The starting design is an antibody Fv set against serine hydroxymethyltransferase from Bacillales. Its residues carry the prefix HC for heavy chain or LC for light chain, and unprefixed residues belong to the target. Numbering runs sequentially along each chain.

Target: MSSPLRYQFIHDERLGIRLPVLHLEWEDYSTVERADMLLEWEEIRASIPDQIHRVEKVIVEKTNQMSEEENFVRSCELNSEIHELASVINDLNIWFRVQQDHDTKIHQ

Starting design: VH: QVQLVQSGAEVKKPGSSVKVSCKASGYTFSAAVISWVRQAPGQGLEWIGGIIPLLDETNYNAKFQGRVTITVDKSTTTAYMELSSLRSEDTAVYFCARSPLFGLSSGMSVWGQGTTVTVSS VL: DIQMTQSPSSLSASVGDRVTITCKASQSIYQYLAWYQQKPGKAPKFLIYANVPWNSGVPDRFSGSGSGTDFTLTISSLQPEDFATYFCQQNYGSTVTFGQGTKLEIK

Predicted starting complex, target first:
């Protein structure tokens, strides 16, 4: 019987980074597995500020396009795109704040 | 093992509020995403909202925005969902569920037993 | 919001049958889809996310497939304990939505 996949890091197209996908509860991984996941995550997390900067540049570009746009439908589309990109930055900031402790505590 | 234990059944009048608790036990309450999902009798599952306790970040289904407040008490490892201005169509079983925080893009792997809320005059 | 539509709404099958249940998203969610099993009076049970079965409590006969907008849950050889309602769920966007459910009944 082959071992099932225990975790993976999958590219998230919306955020433009790889994100962890866990197939067990965090508490059910070995110490070695948790250390490996945290190491890989810290490398990805370190790239988040640069990714935010790239998204910010796209927002600026779309804002400039919107200020010159004469077509109402297209202007509304650009505004929606800008709001979606702002939500991407918000989510990237949330992920940047995610720091897992490699130890677990039992709540009593 | 992470377990979620919810408060008991509630009978409420229209226009009132209900506050359901969800006590987590096991590991790392702050290492979780806590979601609230309801199911009306004979109906499907409806997401109400969720909270990341570590970050105190909430997100709500627009349908419930303005009527729902999700909170946590980290010291008691308990999440709360309060729904106000109750109507008969809010009669449902309310579940809390947990996803791993590190896997924010993962499924809801642990579920509470459910809390029946009945709204009737 | 991303709408999730399941097919069929209900399905009758016999023990031993191969069963497929489909779920369609109103826009691409890539592979970010979960499947749940729910028996009457109980909380949903998590089965599969991103086409990978949860590591415990999910029999080998359950598999998920698909990406983009079209997803399939397959039960390769139906067992008596598999008669339940099945839900798909997306969490790709900032909100979570469930499919309406598929009730799997004994023929």
């Amino acid at each position: 019987m082959s071992s099932p996949l225990r975790y993976q890091f999958i590219h998230d197209e919306r955020l433009g980074i790889r994100l962890p996908v866990l197939h067990l509860e965090w508490e059910d991984y070995s110490t070695v597995e948790r250390a490996d996941m945290l190491l890989e995550w810290e490398e990805i997390r370190a790239s988040i500020p640069d990714q935010i900067h790239r998204v910010e540049k796209v927002i600026v570009e779309k804002t400039n396009q919107m200020s010159e746009e004469e077509n109402f439908v297209r202007s509304c589309e650009l505004n929606s795109e800008i709001h979606e990109l702002a939500s991407v930055i918000n989510d990237l900031n949330i992920w940047f704040r995610v720091q897992q402790d490699h130890d677990t505590k039992i709540h009593q | 093992q992470v377990q979620l234990v919810q408060s008991g059944a509630e009978v409420k009048k229209p226009g009132s509020s209900v506050k359901v608790s969800c006590k987590a036990s096991g590991y790392t309450f702050s290492a979780a995403v806590i979601s609230w999902v309801r199911q009306a009798p004979g109906q499907g599952l409806e997401w109400i909202g969720g909270i990341i306790p570590l970050l105190d970040e909430t997100n709500y289904n627009a349908k419930f925005q303005g009527r729902v407040t999700i909170t946590v008490d980290k010291s008691t490892t308990t999440a709360y969902m309060e729904l106000s201005s109750l109507r008969s169509e809010d009669t449902a079983v309310y579940f809390c569920a947990r996803s791993p925080l590190f896997g924010l893009s993962s499924g809801m792997s642990v579920w509470g037993q459910g809390t029946t809320v009945t709204v009737s005059s | 919001d991303i709408q999730m539509t399941q097919s069929p709404s209900s399905l009758s099958a016999s023990v031993g049958d191969r069963v497929t249940i489909t779920c369609k998203a109103s826009q691409s969610i890539y592979q970010y889809l979960a499947w749940y099993q729910q028996k009457p009076g109980k909380a949903p049970k998590f089965l599969i996310y991103a086409n990978v079965p949860w590591n415990s409590g999910v029999p080998d006969r359950f598999s998920g497939s698909g990406s983009g907008t079209d997803f399939t849950l397959t039960i390769s050889s139906l067992q008596p304990e598999d008669f339940a309602t099945y839900f798909c769920q997306q969490n790709y966007g900032s909100t979570v939505t469930f499919g309406q459910g598929t009730k799997l009944e004994i023929k």

CDR-H3 places HC F102 in a largely hydrophobic pocket that includes P20, L22, W26 and W41, while HC S106 hydrogen-bonds to the L22 backbone. CDR-H2 meets R97, CDR-L1 lies along I10 to E13, and CDR-L2 covers H23 to E25. All structures and binding effects described here are computed, not measured.

With LC W54R, in CDR-L2, binding is expected to stay about level with the starting design. The tryptophan rests against H23, L24 and E25. Arginine still touches H23 and L24, forms a salt bridge with E25 and hydrogen-bonds to the L22 and L24 backbones. However, the pose shifts and contacts with I10, E13 and R97 are lost, which may cancel the gains. The substitution is not kept.

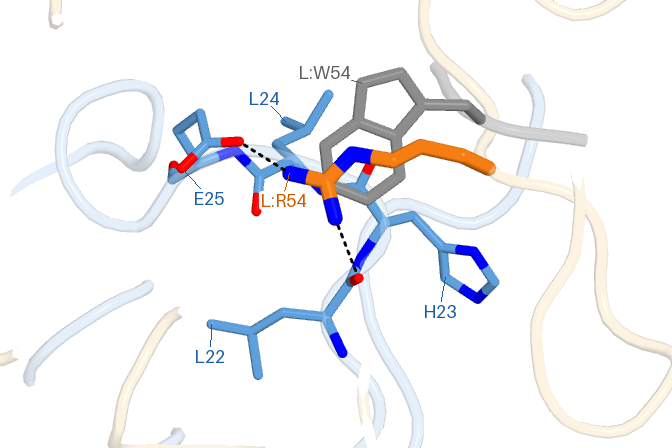
LC W54R beside L22, H23, L24 and E25, with the old side chain gray, the new one orange and target residues blue. Throughout, dashed lines are the polar contacts of just the one model drawn; a bond that most other predictions lack is treated as absent in the text.

Once HC Y27D and HC S106F are made, the binder is predicted to grip far more loosely than the starting design. No reliable pose emerges, so any explanation rests on the old contacts. Aspartate would put a negative charge where the CDR-H1 tyrosine lies against E27, and phenylalanine would replace a small hydrogen-bonding group at L22 with a bulky ring. Either could be responsible, and both are dropped.

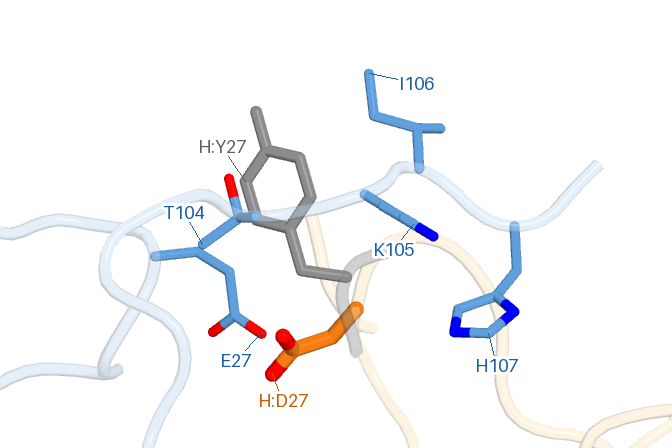
HC Y27D laid onto the earlier pose, near E27 and T104 to H107.

In the variant with HC L55A and LC V52G, the modelled hold on the target is weaker. In CDR-H2, leucine lies against R97 and bonds to it through its backbone, whereas alanine hardly reaches it. In CDR-L2, glycine gives up the valine's contacts with L5 and H23. The pose shifts, suggesting that one or both side chains help seat the Fv, and the original residues stay.

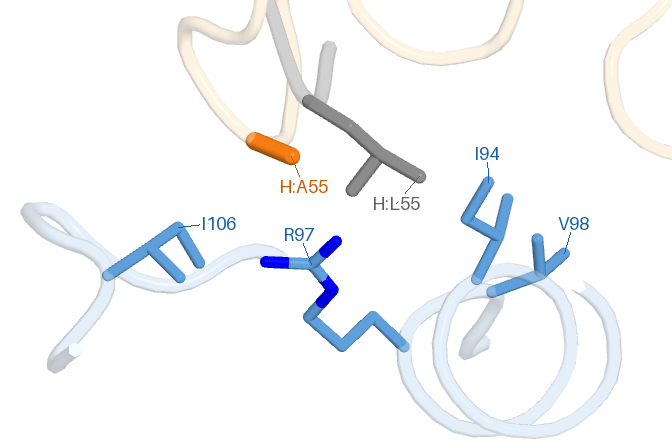
HC L55A with I94, R97, V98 and I106.

Provided LC Y32F is present, the hold is predicted to tighten. This CDR-L1 tyrosine touches I10 and hydrogen-bonds to the H11 backbone. Phenylalanine loses that bond but lies against both I10 and D12. A hydroxyl must shed water to enter an interface, and here its bond may not repay the cost. This variant becomes the best design so far.

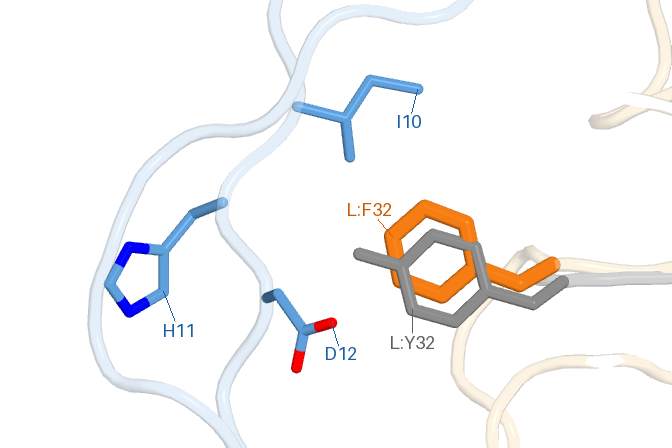
LC Y32F with I10, H11 and D12.

Modelling says that HC S106M with LC N55I leaves the interface about as strong as in the best design so far. Methionine exchanges the serine's hydrogen bond for packing against L22. Isoleucine preserves the main-chain bond between CDR-L2 and H23 and extends to P4 and R6. The added packing may simply offset the lost bond, and neither substitution is carried forward.

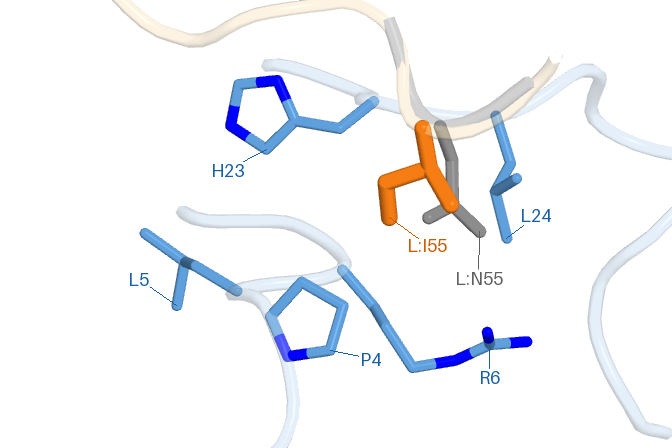
LC N55I among P4, L5, R6, H23 and L24.

The computed effect of HC F102Y with HC S106M is strongly negative, and the pair is discarded. The variant has no dependable pose. Since the methionine is tolerated in the preceding variant, suspicion falls on the tyrosine. The phenylalanine it replaces sits among P20, L22, W26, M37, L38 and W41, where an added hydroxyl would probably lack room or a polar partner.

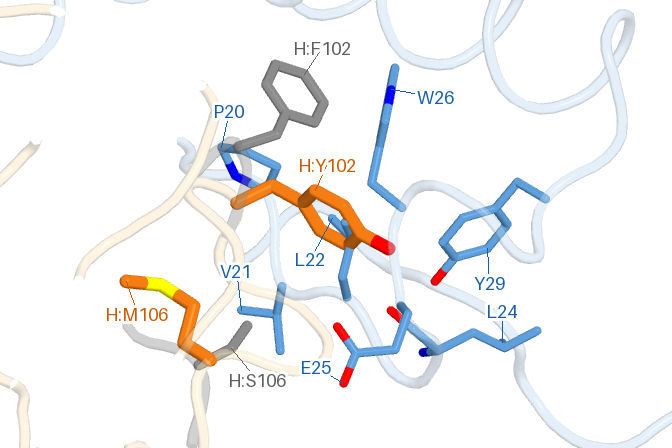
HC F102Y and HC S106M laid onto the earlier pose, near P20, V21, L22 and W26.

When HC G26N is combined with LC F32Y, binding is expected to decrease. The CDR-H1 position only grazes the target with either residue. The restored tyrosine leaves I10, bonding to D12 and touching R14 in a shifted pose, and HC F102 loses L38. This agrees with the earlier preference for phenylalanine, although the asparagine may contribute. Neither is kept.

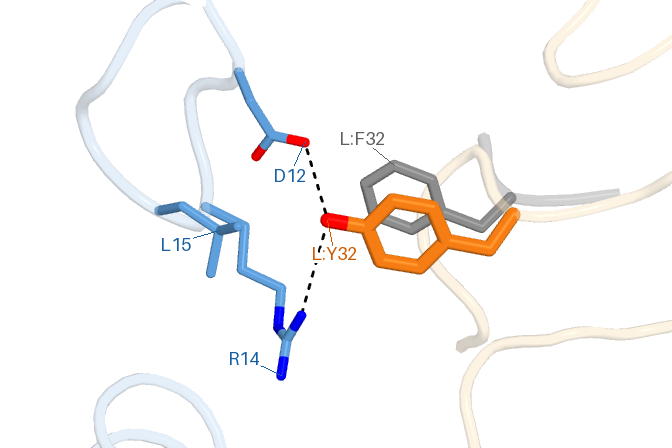
LC F32Y near D12, R14 and L15, with the old binder laid onto the new pose.

Once HC S106D is made, the predicted grip is far looser than that of the best design so far. The complex cannot be placed with confidence, but this substitution stands alone. Serine hydrogen-bonds to the L22 backbone in a nonpolar stretch of the target. Methionine can apparently do without that bond, so the likelier problem is burying a charge beside P20, V21 and L22. Serine stays.

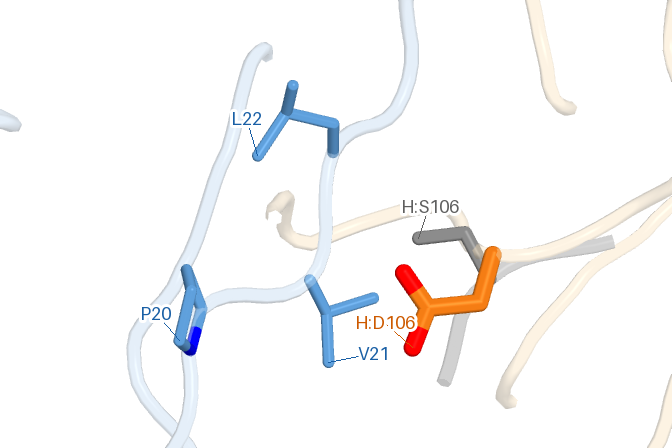
HC S106D laid onto the earlier pose, beside P20, V21 and L22.

In the variant with HC F102W and LC F32W, the computed hold is much weaker. Both tryptophans keep nearly the same neighbours as the phenylalanines, so their own contacts explain little. Elsewhere, the backbone bonds from HC L55 to R97 and from LC N55 to H23 disappear, and CDR-L2 finds other bonds to H23. The larger rings may fit only by displacing other loops, and both are rejected.

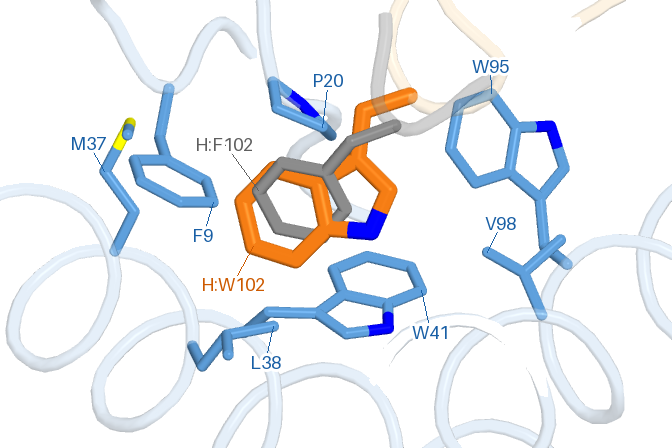
HC F102W among P20, M37, L38, W41 and W95.

With HC P100S and HC S105R present in CDR-H3, the hold is expected to tighten. Replacing the proline gives up packing against L22. The arginine, in place of a serine that only brushes P20 and V21, lies along V21 and forms a salt bridge with D12. Its nonpolar stem and charged tip suit this mixed surface and plausibly supply the gain, though neither substitution is tested alone. Both are carried forward.

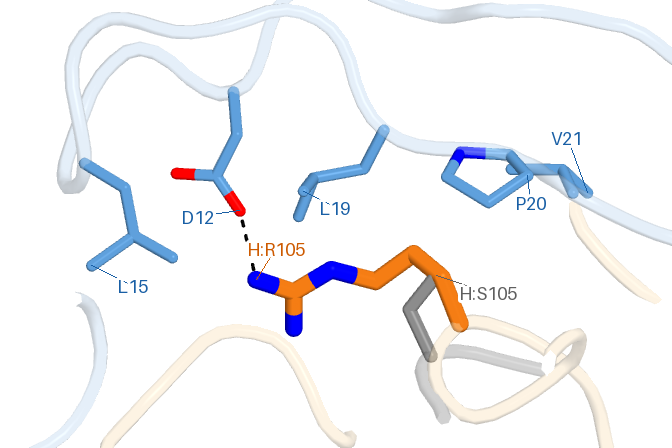
HC S105R with D12, L15, L19, P20 and V21.

The model indicates that HC E57Q with HC S109Y weakens the interface. In CDR-H2, glutamine still touches I94 but reduces the salt bridge with R97 to a hydrogen bond. In CDR-H3, tyrosine bonds to E25 as serine does and also presses against it. The cost could lie in the lost charge or the added bulk, and the pair is set aside.

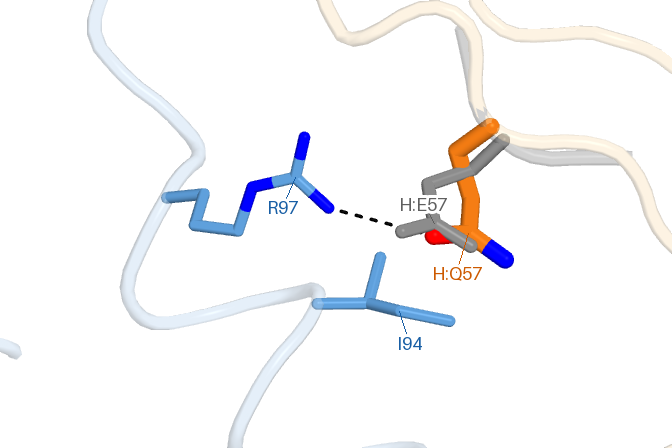
HC E57Q beside I94 and R97.

The predicted effect of HC G103L on binding is negative. The glycine scarcely touches L22, and leucine finds no lasting contact, while the adjacent HC F102 loses M37. Glycine permits backbone shapes that other residues resist, so it may help CDR-H3 aim the phenylalanine into its pocket. It is retained.

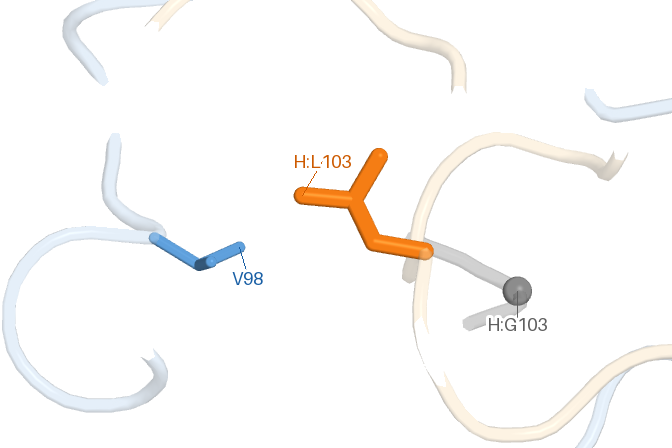
HC G103L near V98, with the old binder laid onto the new pose.

With HC S106Y and LC S94D, binding is expected to fall far below that of the best design so far. Tyrosine trades the bond to the L22 backbone for one to the P20 backbone and lies against P20 and V21. In CDR-L3, aspartate replaces a serine with little contact and bonds to S87, but sits close to the like-charged D91. Crowding and repulsion are both plausible causes, and neither substitution is kept.

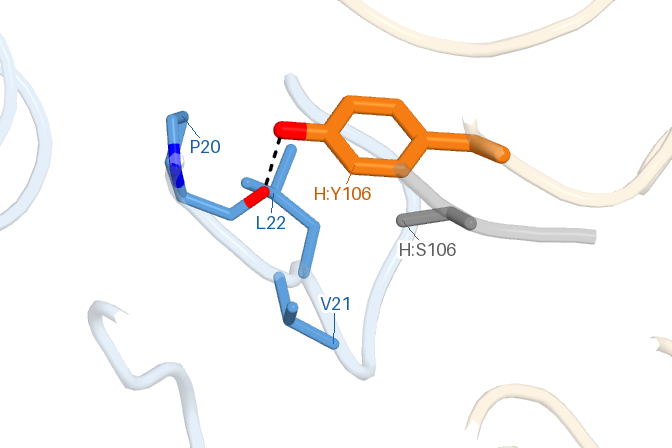
HC S106Y beside P20, V21 and L22.

Once HC L101S and HC L104I are made, the binder is predicted to grip more loosely. Serine touches W26 but abandons the leucine's contact with V98, while isoleucine remains on W95. HC F102 also loses M37, and HC L55 loses its bond to R97. Reduced hydrophobic support around the CDR-H3 tip may be the reason, and both leucines stay.

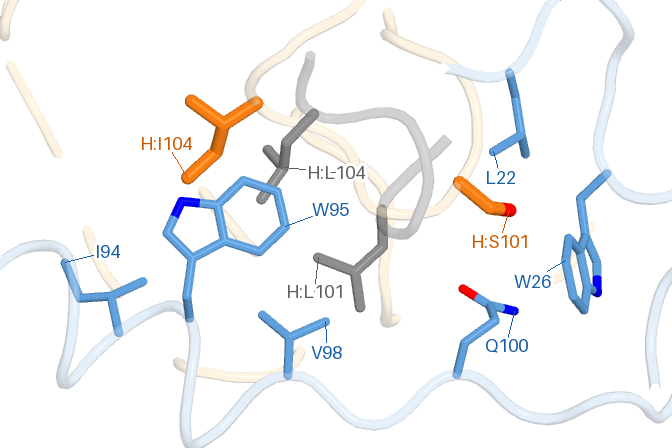
HC L104I and HC L101S with W26, I94, W95 and V98.

In the variant with HC E57T and LC Y30N, the modelled hold is stronger. Threonine keeps the I94 contact and replaces the R97 salt bridge with a hydrogen bond. In CDR-L1, where tyrosine merely leans on E13, asparagine bonds to both its side chain and its backbone, and LC Y92 gains contacts with D12 and R14. Threonine makes the same kinds of contact as the earlier glutamine, which hints that the asparagine matters, but the credit cannot be assigned. Both are adopted.

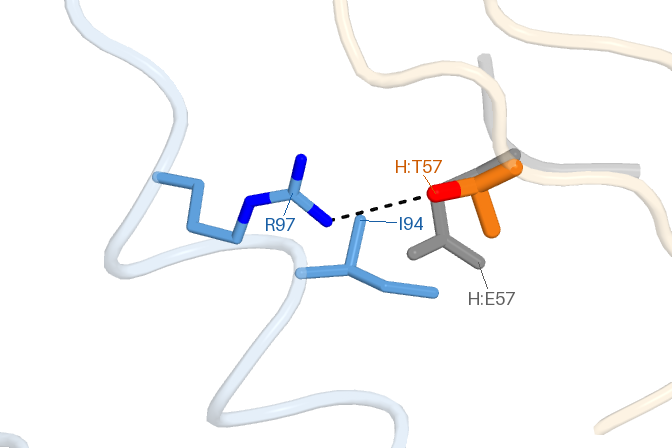
HC E57T beside I94 and R97.

Provided HC S109K and LC V52T are present, the hold is predicted to loosen. Lysine might seem a natural partner for E25, yet it loses the serine's hydrogen bond and forms no salt bridge. Threonine keeps H23 but loses the valine's contact with L5, and HC S106 no longer bonds to L22. Opposite charges seem to help only where geometry lets them meet. The pair is dropped.

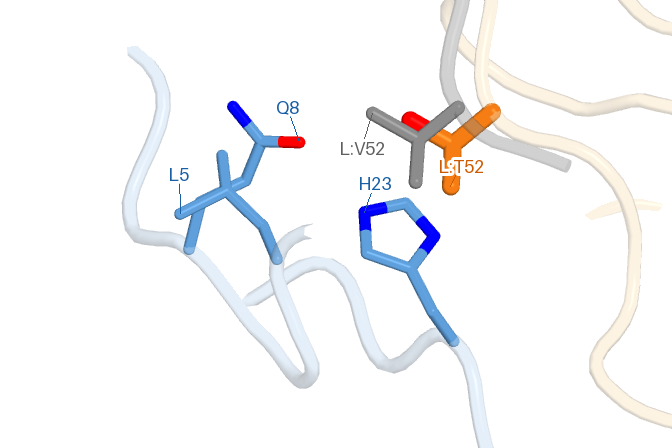
LC V52T with L5, Q8 and H23.

Modelling suggests that HC L104Y with HC S109I leaves the strength of the interface about unchanged. Tyrosine extends the leucine's W95 contact to I94, while isoleucine forfeits the hydrogen bond to E25, and HC L101 moves from V98 to W26. Gains and losses may balance, and the best design so far stands.

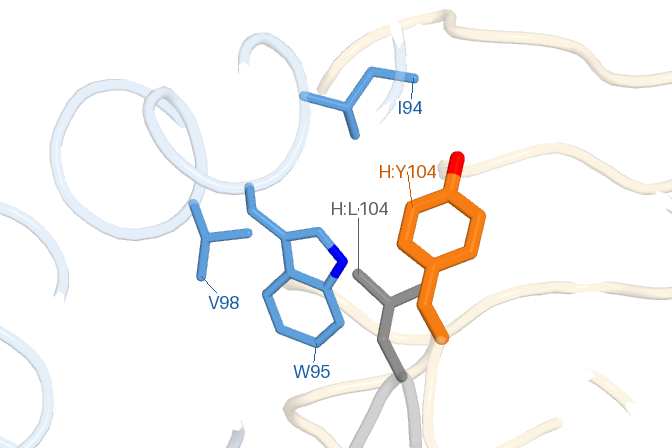
HC L104Y with I94, W95 and V98.

The best design overall carries HC E57T, HC P100S, HC S105R, LC Y30N and LC Y32F. It is predicted to bind far better than the starting design, with a confidently modelled interface.

Final design: VH: QVQLVQSGAEVKKPGSSVKVSCKASGYTFSAAVISWVRQAPGQGLEWIGGIIPLLDTTNYNAKFQGRVTITVDKSTTTAYMELSSLRSEDTAVYFCARSSLFGLRSGMSVWGQGTTVTVSS VL: DIQMTQSPSSLSASVGDRVTITCKASQSINQFLAWYQQKPGKAPKFLIYANVPWNSGVPDRFSGSGSGTDFTLTISSLQPEDFATYFCQQNYGSTVTFGQGTKLEIK

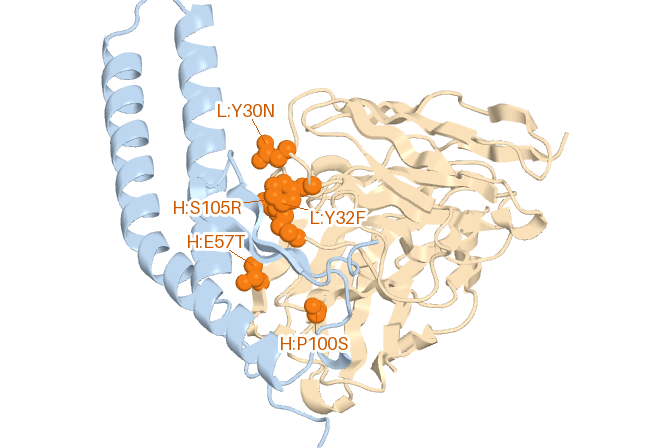
The final complex, with the target pale blue, the binder pale orange and side chains that differ from the start as orange spheres.

The predictions favor a binder built around CDR-H3, with HC F102 in the pocket of P20, L22, W26, M37, L38 and W41. Beside it they prefer glycine at HC 103, hydrophobic residues at HC 101 and HC 104 against V98 and W95, and serines at HC 106 and HC 109 to bond with the L22 backbone and E25. HC R105, introduced together with HC S100, reaches D12. Around this core they favor phenylalanine at LC 32 on I10 and D12, valine at LC 52 on L5 and H23, leucine at HC 55 on R97, and the neutral polar pair of LC N30 and HC T57 for E13 and R97.

The predictions argue most directly against aspartate at HC 106 and leucine at HC 103. With less certainty, because the substitutions come in pairs, they also discourage enlarging HC F102, putting aromatic rings at HC 106, trimming the hydrophobic supports, and placing acidic side chains next to E27 or D91.